Designing a nanobody against a Nocardia CHAP domain

The target is a CHAP domain-containing protein from an unclassified Nocardia: MEKRPYNISDAWCASFASWLWEKAGYKVNWTNKNYVPSIWSDAKRMGLAANAANAQPGDMIIFDWQGDGNPDHVGIVESVNGNSITTIEGNSSDAIRRNNYRVGTSSLVGVVKPPPAGTQAQNVAV

The starting nanobody, numbered sequentially along its chain, is: QVQLVESGGGLVQAEGSLRLSCLVSGDFSDYVFLGWYRQAPGKQREFVARIFYLGGTSYADSVRGRFTISKDNSKKTLYLQMGSLQPEDTAVYYCRLQDLSSYWGQGTQVTVSS

A model of the two together, with the target as the first chain:
């Protein structure tokens, strides 16, 4: 019996990140808040995407672990100390885990900045 | 502070159907996902189906097309409709609620006879 490639991180890591942002009061009209490539695409169109060197607590942080050009995992930045980023991630081995990364890690695609307080980010269909 | 109680398991013949229920006590309106997992004797617990608070469902390949996850918010109940059951579906089925913590039910036995 052949196992499918296991990319369960897409199954609920995006849902966890989106859920945390909603609880924090960040208002974003996502196309698909359960799907990492959709989150990243929306973030770029809405002007919320930034380099991982600009990571700050509360940002979404986007990964491409497979290295195929399609982002496949997302977490939330919990803290930054110099070039060390601590994240909280859903679906990290089917659990919530804290992980550490350095700015410049090759799998880091970028971060998504929350919209300014009291505003709603829109994914304008164009 | 969240408790989950599964029901609806039992003995069923192959090709039969069962509907599992999971009653959730506590906050049913604030979660990342609700899900079903199963554990056959001598095997590790495996994912079966997941429904997200924010919309959407996910299924393990072995059950896609045969099982349907759903919920009823007014009854605070998660369901798993299982059709075309096979002996390989025999397991203890567990309900899971995920928020910042992971909450599990006690499990309900499903036995599919050939």

Every structure and binding effect described here is predicted by computation, not measured.

Round 1. Problem: Judge the variant that swaps glutamine 98 to valine in the binder's CDR3: does predicted binding drop? Solution: Yes, sharply. In the starting design, our first reference, Gln98 rests against the target's Trp12. With valine, no reliable bound arrangement emerges. A short, branched side chain may be unable to reach the tryptophan ring as glutamine does.

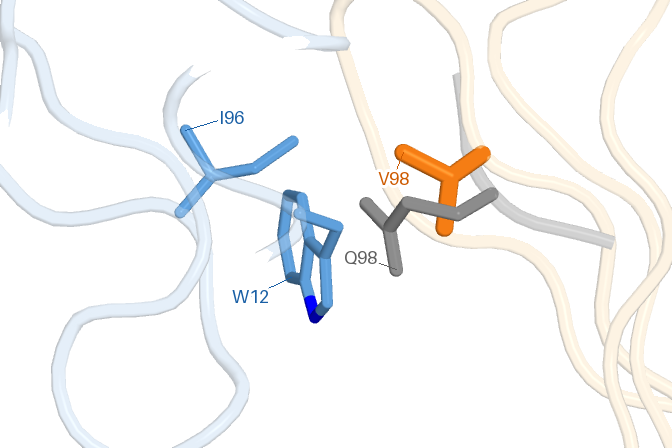
Glutamine 98 to valine is shown near the target's Trp12 and Ile96, with the old side chain gray, the new one orange and target residues blue. Dashes in these pictures mark polar contacts in a single prediction; a bond that most other predictions lack is treated as absent in the text.

Round 2. Problem: Does swapping arginine 96 to tyrosine, in CDR3, raise, lower or preserve predicted binding? Solution: It lowers it greatly. The binder's Arg96 forms a salt bridge with Asp94 in a target loop and hydrogen bonds to that residue's backbone. The tyrosine variant cannot be docked with confidence, plausibly because a neutral ring offers the aspartate no opposite charge.

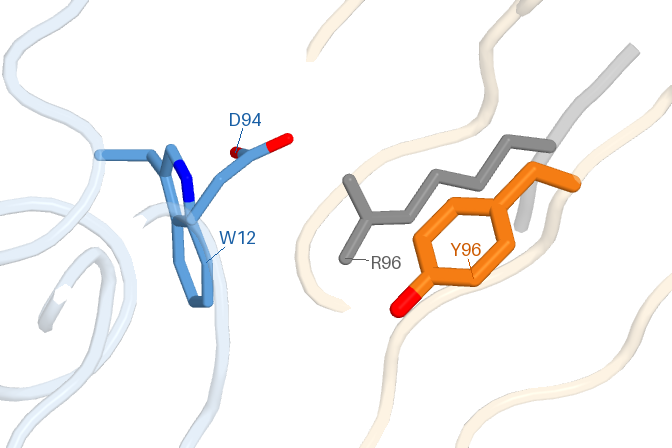
Arginine 96 to tyrosine is shown with the target's Trp12 and Asp94.

Round 3. Problem: What does phenylalanine 33 to tyrosine, in CDR1, do to the modelled interaction? Solution: It loosens it severely. The binder's Phe33 lies against the target's Trp12, and adding a single hydroxyl leaves the complex without a dependable model. The site may lack room for that polar group, or a partner for it.

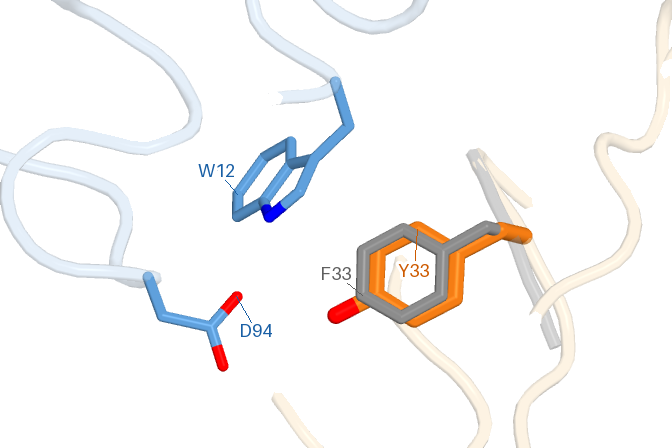
Phenylalanine 33 to tyrosine is shown with the target's Trp12 and Asp94.

Round 4. Problem: Take phenylalanine 33 to glycine in CDR1 with phenylalanine 52 to serine in CDR2: does predicted binding drop? Solution: Yes, steeply. Both binder rings press on the target's Trp12 in the reference, and Phe52 also meets its Ser15. Without them the binder finds no convincing placement. Losing so much nonpolar surface is a likely cause, though this round cannot divide the blame.

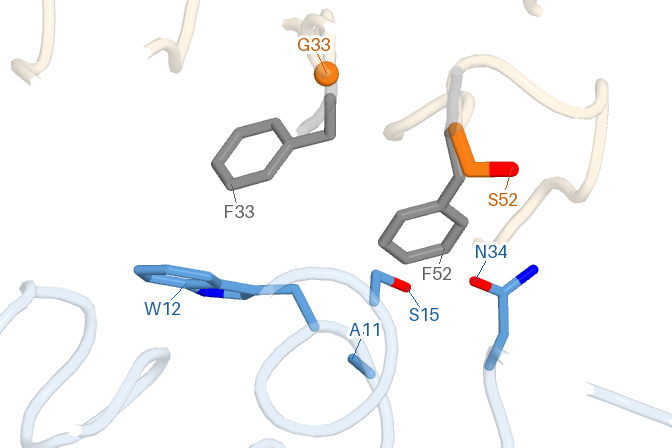
Phenylalanine 33 to glycine and phenylalanine 52 to serine are overlaid on the reference pose near the target's Trp12 and Ser15.

Round 5. Problem: Does tyrosine 31 to serine, in CDR1, raise, lower or preserve predicted binding? Solution: It roughly preserves it. The binder's Tyr31 hydrogen bonds to the target's Trp19 through its backbone, whereas serine only grazes Trp19. The binder also loses Leu54's contact with Trp19 and Gly55's backbone bond to the target's Asn34. These contacts appear dispensable here, but with nothing gained, the reference stays.

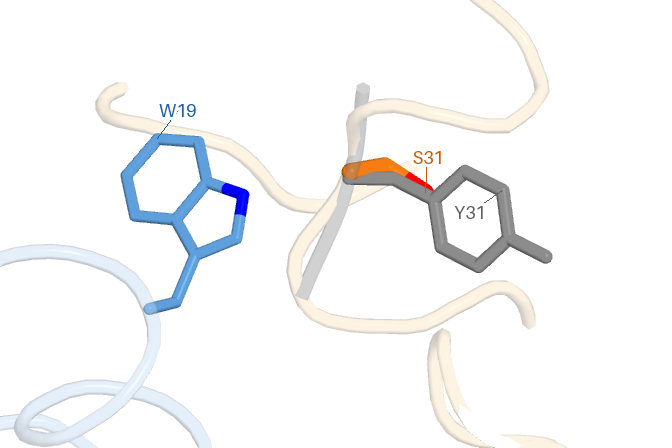
Tyrosine 31 to serine is shown beside the target's Trp19.

Round 6. Problem: What do phenylalanine 52 to valine and leucine 54 to isoleucine in CDR2, with leucine 100 to asparagine in CDR3, do to the modelled interaction? Solution: They loosen it drastically. In the reference, Phe52 covers the target's Trp12 and Ser15, Leu54 its Ser18, Trp19, Glu22 and Lys33, and Leu100 its Phe16 and Trp19. The variant has no trustworthy bound model. Three nonpolar contacts change shape or polarity at once, so none can be singled out.

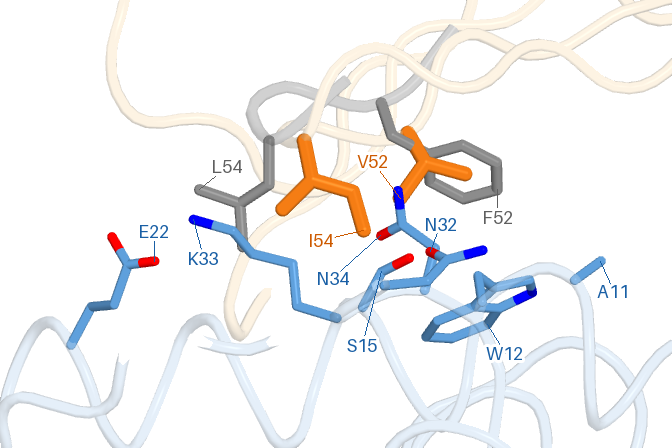
Phenylalanine 52 to valine and leucine 54 to isoleucine are overlaid on the reference pose near the target's Trp12, Ser15, Glu22 and Lys33.

Round 7. Problem: Judge arginine 96 to proline, in CDR3: does predicted binding drop? Solution: Yes, heavily. Proline can supply neither the salt bridge nor the hydrogen bond that arginine makes to the target's Asp94, and the binder's position becomes uncertain. Proline may also distort the loop, but the missing charge is what it shares with tyrosine in round 2.

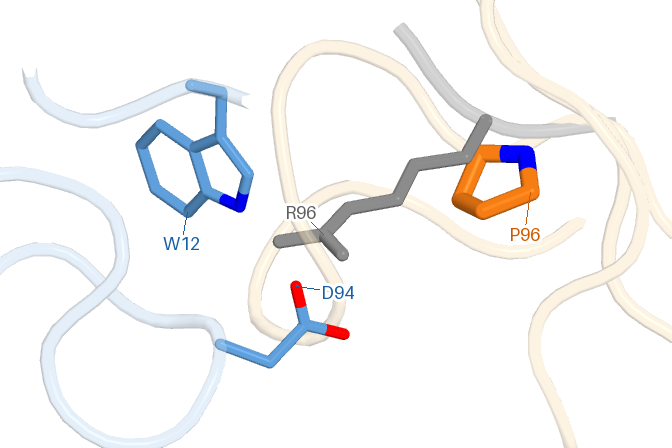
Arginine 96 to proline is overlaid on the reference pose near the target's Trp12 and Asp94.

Round 8. Problem: Does phenylalanine 52 to serine alone, in CDR2, raise, lower or preserve predicted binding? Solution: It raises it. Serine keeps contact with the target's Trp12 but gives up Ser15, and the binder shifts. Its Ser29 backbone now hydrogen bonds to the target's Trp19, its Arg50 bonds to the target's Ser92 backbone, and its Tyr53 settles on Ser15. Its Val32 leaves Ser15, Leu54 leaves Trp19, and Gly55 loses its bond to Asn34. The gain probably comes from this reseating, and it points to glycine 33, alone or in combination, as the trouble in round 4. This variant becomes the reference.

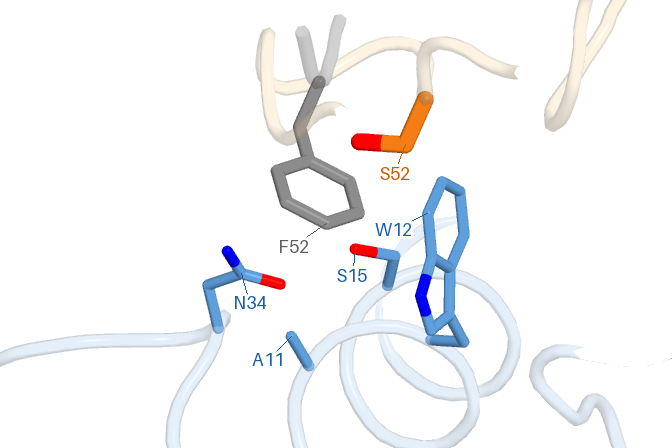
Phenylalanine 52 to serine is shown with the target's Ala11, Trp12, Ser15 and Asn34.

Round 9. Problem: What do serine 52 to phenylalanine and glycine 56 to phenylalanine in CDR2, with serine 101 to glycine in CDR3, do to the modelled interaction? Solution: They loosen it. The restored Phe52 adds the target's Ser15 to its Trp12 contact. Position 56 trades a glancing touch on the target's Trp12 for one on Asn34, and position 101 has no lasting contact either way. The binder shifts again: its Asp30 bonds to Trp19, Val32 regains Ser15 and Arg96 gains a salt bridge to Asp94, but the three contacts won in round 8 disappear. Losing those may outweigh the gains.

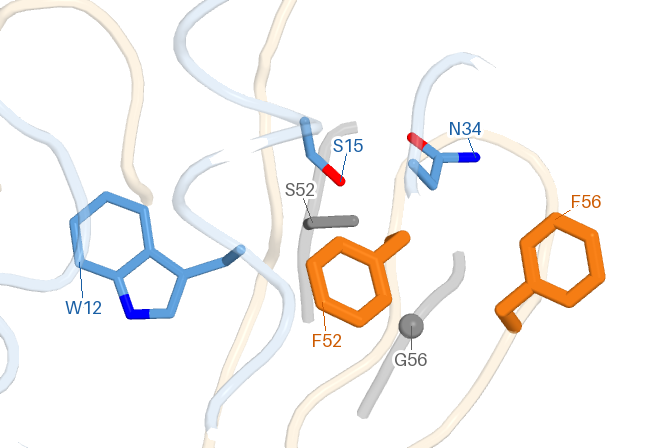
Serine 52 to phenylalanine and glycine 56 to phenylalanine are shown with the target's Trp12, Ser15 and Asn34.

Round 10. Problem: Now take serine 52 to phenylalanine and leucine 54 to aspartate in CDR2, with aspartate 99 to serine in CDR3: does predicted binding drop? Solution: No, it climbs. Phe52 again spans the target's Trp12 and Ser15. Where Leu54 leaned on the target's Ser15, Lys33 and Asn34, aspartate hydrogen bonds to Asn34, while Ser99 touches Trp19 as Asp99 did. The binder moves, shedding the same three round 8 contacts, and gains Val32 on Ser15, Gln98 on Trp12 and the Arg96 salt bridge to Asp94. Aspartate may suit this polar target loop, but no swap is isolated. All three enter the new reference.

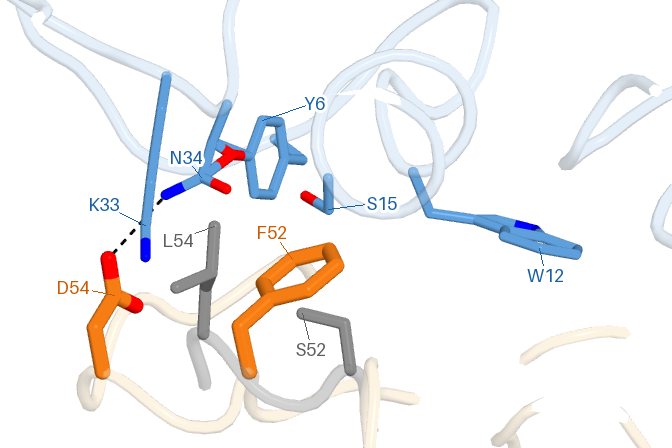
Leucine 54 to aspartate and serine 52 to phenylalanine are shown with the target's Trp12, Ser15, Lys33 and Asn34.

Round 11. Problem: Do threonine 57 to leucine in CDR2 and serine 101 to glycine in CDR3 together raise, lower or preserve predicted binding? Solution: They raise it. Thr57 only brushes the target's Tyr6, and Leu57 makes no persistent contact, nor does either residue at 101. Direct contacts therefore do not explain the gain. The binder's Tyr53 newly rests on the target's Ser15 and Lys33, which suggests an indirect adjustment of CDR2. Both swaps are carried into the reference.

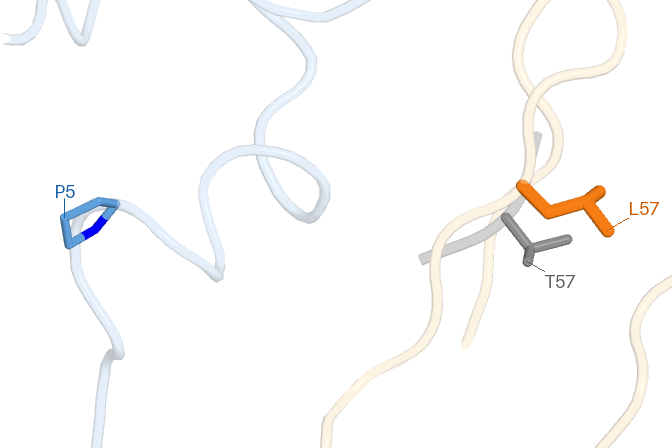
Threonine 57 to leucine is shown near the target's Pro5.

Round 12. Problem: What does phenylalanine 33 to valine, in CDR1, do to the modelled interaction? Solution: It loosens it greatly. With Phe33's ring gone from the target's Trp12, no credible complex is found. Valine is nonpolar but small, and tyrosine in round 3 is aromatic but more polar, so the site seems to need both phenylalanine's shape and its nonpolar character.

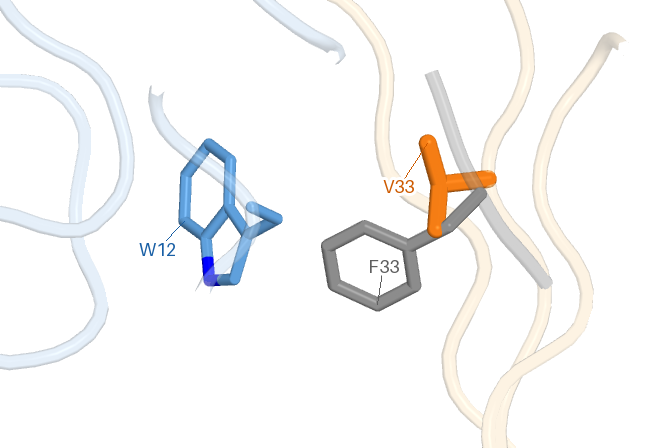
Phenylalanine 33 to valine is overlaid on the reference pose beside the target's Trp12.

Round 13. Problem: Judge phenylalanine 52 to methionine in CDR2 with arginine 96 to tyrosine in CDR3: does predicted binding drop? Solution: Yes, it drops. Of Phe52's target partners, Trp12, Ser15 and Asn34, methionine keeps only Trp12. Tyr96 gives up both links to Asp94 and finds no regular partner, although the binder's Gln98 picks up the target's Ile96. Round 2 makes the lost arginine a likely contributor, but methionine's share is unknown.

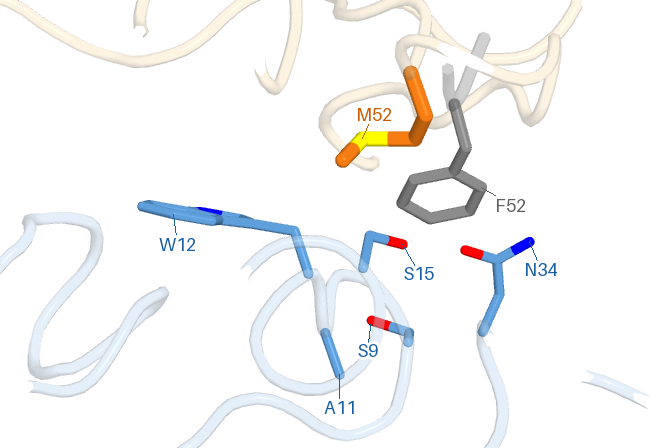
Phenylalanine 52 to methionine is shown with the target's Trp12, Ser15 and Asn34.

Round 14. Problem: Do tyrosine 59 to asparagine in CDR2 and leucine 100 to valine in CDR3 raise, lower or preserve predicted binding? Solution: They lower it. Position 59 loses a faint touch on the target's Asp10, which the binder's Ser58 now contacts, and valine meets the target's Trp19 as leucine does. The shorter valine may cover that ring less well, but the contacts give no clear explanation.

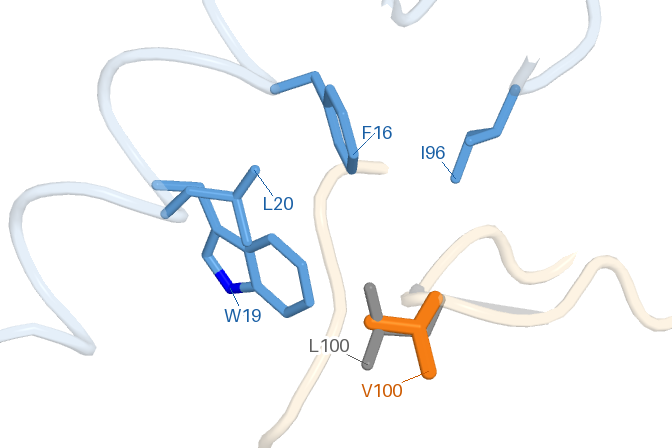
Leucine 100 to valine is shown with the target's Phe16, Trp19, Leu20 and Ile96.

Round 15. Problem: What does aspartate 30 to alanine, in CDR1, do to the modelled interaction? Solution: It loosens it. The binder's Asp30 hydrogen bonds to Trp19 and pairs with Lys23, one turn apart on a target helix. Alanine, with no carboxylate, merely skims Trp19. The binder's Phe52 also slips off Asn34 and its Tyr53 off Ser15, so the aspartate may help hold the wider interface in place.

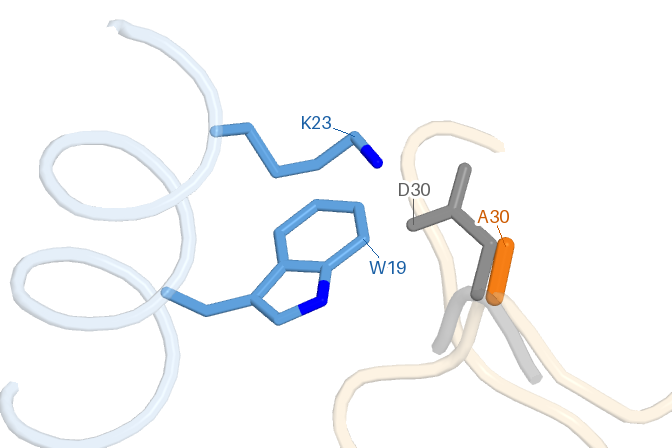
Aspartate 30 to alanine is shown with the target's Trp19 and Lys23.

Round 16. Problem: Judge serine 58 to arginine, in CDR2: does predicted binding drop? Solution: No, it holds about steady. Serine hydrogen bonds to the backbone of the target's Ser9, while arginine loses that bond and only just reaches the target's Asn34. The position seems tolerant, and the reference keeps its serine.

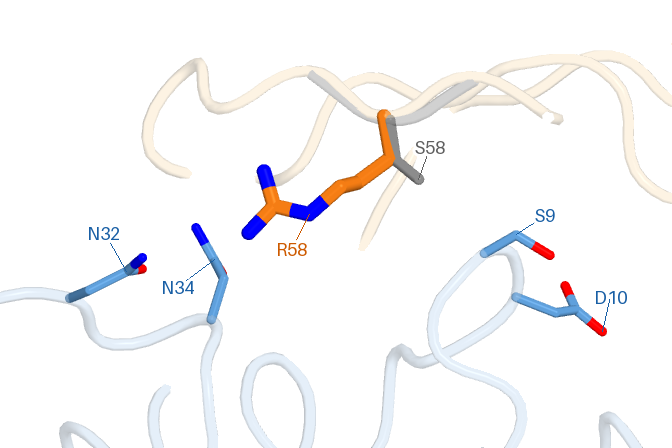
Serine 58 to arginine is shown with the target's Ser9, Asp10, Asn32 and Asn34.

Round 17. Problem: Do tyrosine 31 to leucine in CDR1 and arginine 96 to glycine in CDR3 raise, lower or preserve predicted binding? Solution: They lower it sharply. In the reference, Tyr31's backbone bonds to the target's Trp19 and Arg96 holds its Asp94; the variant yields no reliable docking. Since position 31 tolerates serine in round 5, the arginine is the stronger suspect, though leucine is not tested alone.

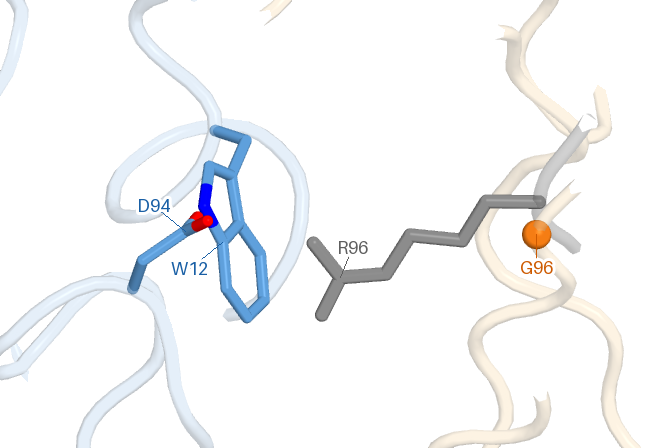
Arginine 96 to glycine is shown with the target's Trp12 and Asp94.

Round 18. Problem: What do aspartate 54 to phenylalanine in CDR2 and arginine 96 to isoleucine in CDR3 do to the modelled interaction? Solution: They loosen it severely. Asp54 touches the target's Lys33 and bonds to Asn34; phenylalanine gives up that bond and spreads over Ser18, Trp19, Glu22 and Lys33. Isoleucine loses Asp94 and makes no stable contact. The binder's Phe47 leaves the target's Asp10, and its Tyr53 loses Ser15 and a bond to the Trp19 backbone. The new ring may crowd Tyr53, and its broad contact apparently cannot offset these losses.

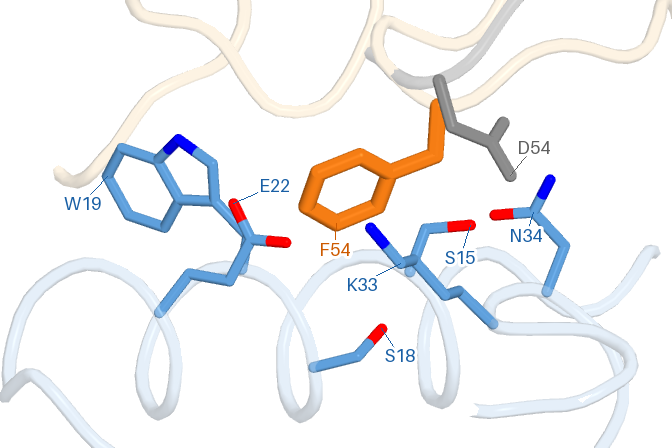
Aspartate 54 to phenylalanine is shown with the target's Ser18, Trp19, Glu22, Lys33 and Asn34.

The best design overall is the reference from round 11: QVQLVESGGGLVQAEGSLRLSCLVSGDFSDYVFLGWYRQAPGKQREFVARIFYDGGLSYADSVRGRFTISKDNSKKTLYLQMGSLQPEDTAVYYCRLQSLGSYWGQGTQVTVSS

It differs from the start by leucine 54 to aspartate, threonine 57 to leucine, aspartate 99 to serine and serine 101 to glycine, with position 52 back at phenylalanine. Its predicted binding is far better than the start's, and its modelled interface is moderately confident.

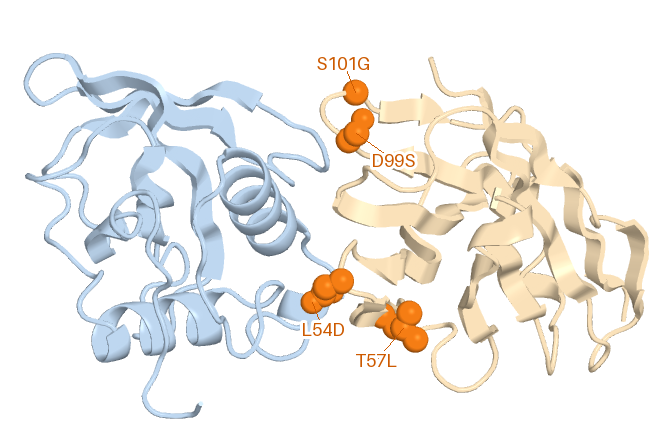
The whole final complex is shown with the target pale blue, the binder pale orange and side chains that differ from the start as orange spheres.

What does this target want from a binder? The predictions favor close packing on its two helical tryptophans, flanked by charge pairs. Against Trp12, they favor the binder's Phe33 and Gln98. Phe52 joins them in the best design, although serine there supports a different pose. Around Trp19 they favor keeping the binder's nonpolar Val32 and Leu100, with Tyr53 lying along the helix and hydrogen bonding to the target's Ser18, Glu22 and Trp19 backbone; Val32 and Tyr53 are never swapped, so their value is inferred from contacts alone.

For the charge pairs, the predictions favor arginine at binder position 96 facing the target's Asp94, and aspartate at 30 facing its Lys23. Aspartate at binder position 54, bonded to the target's Asn34, is favored as part of a group, as are Leu57, Ser99 and Gly101. Positions 31 and 58 each tolerate a swap. The predictions argue against removing either charge pair, shrinking or hydroxylating the ring at 33, or putting a short, branched side chain at 98.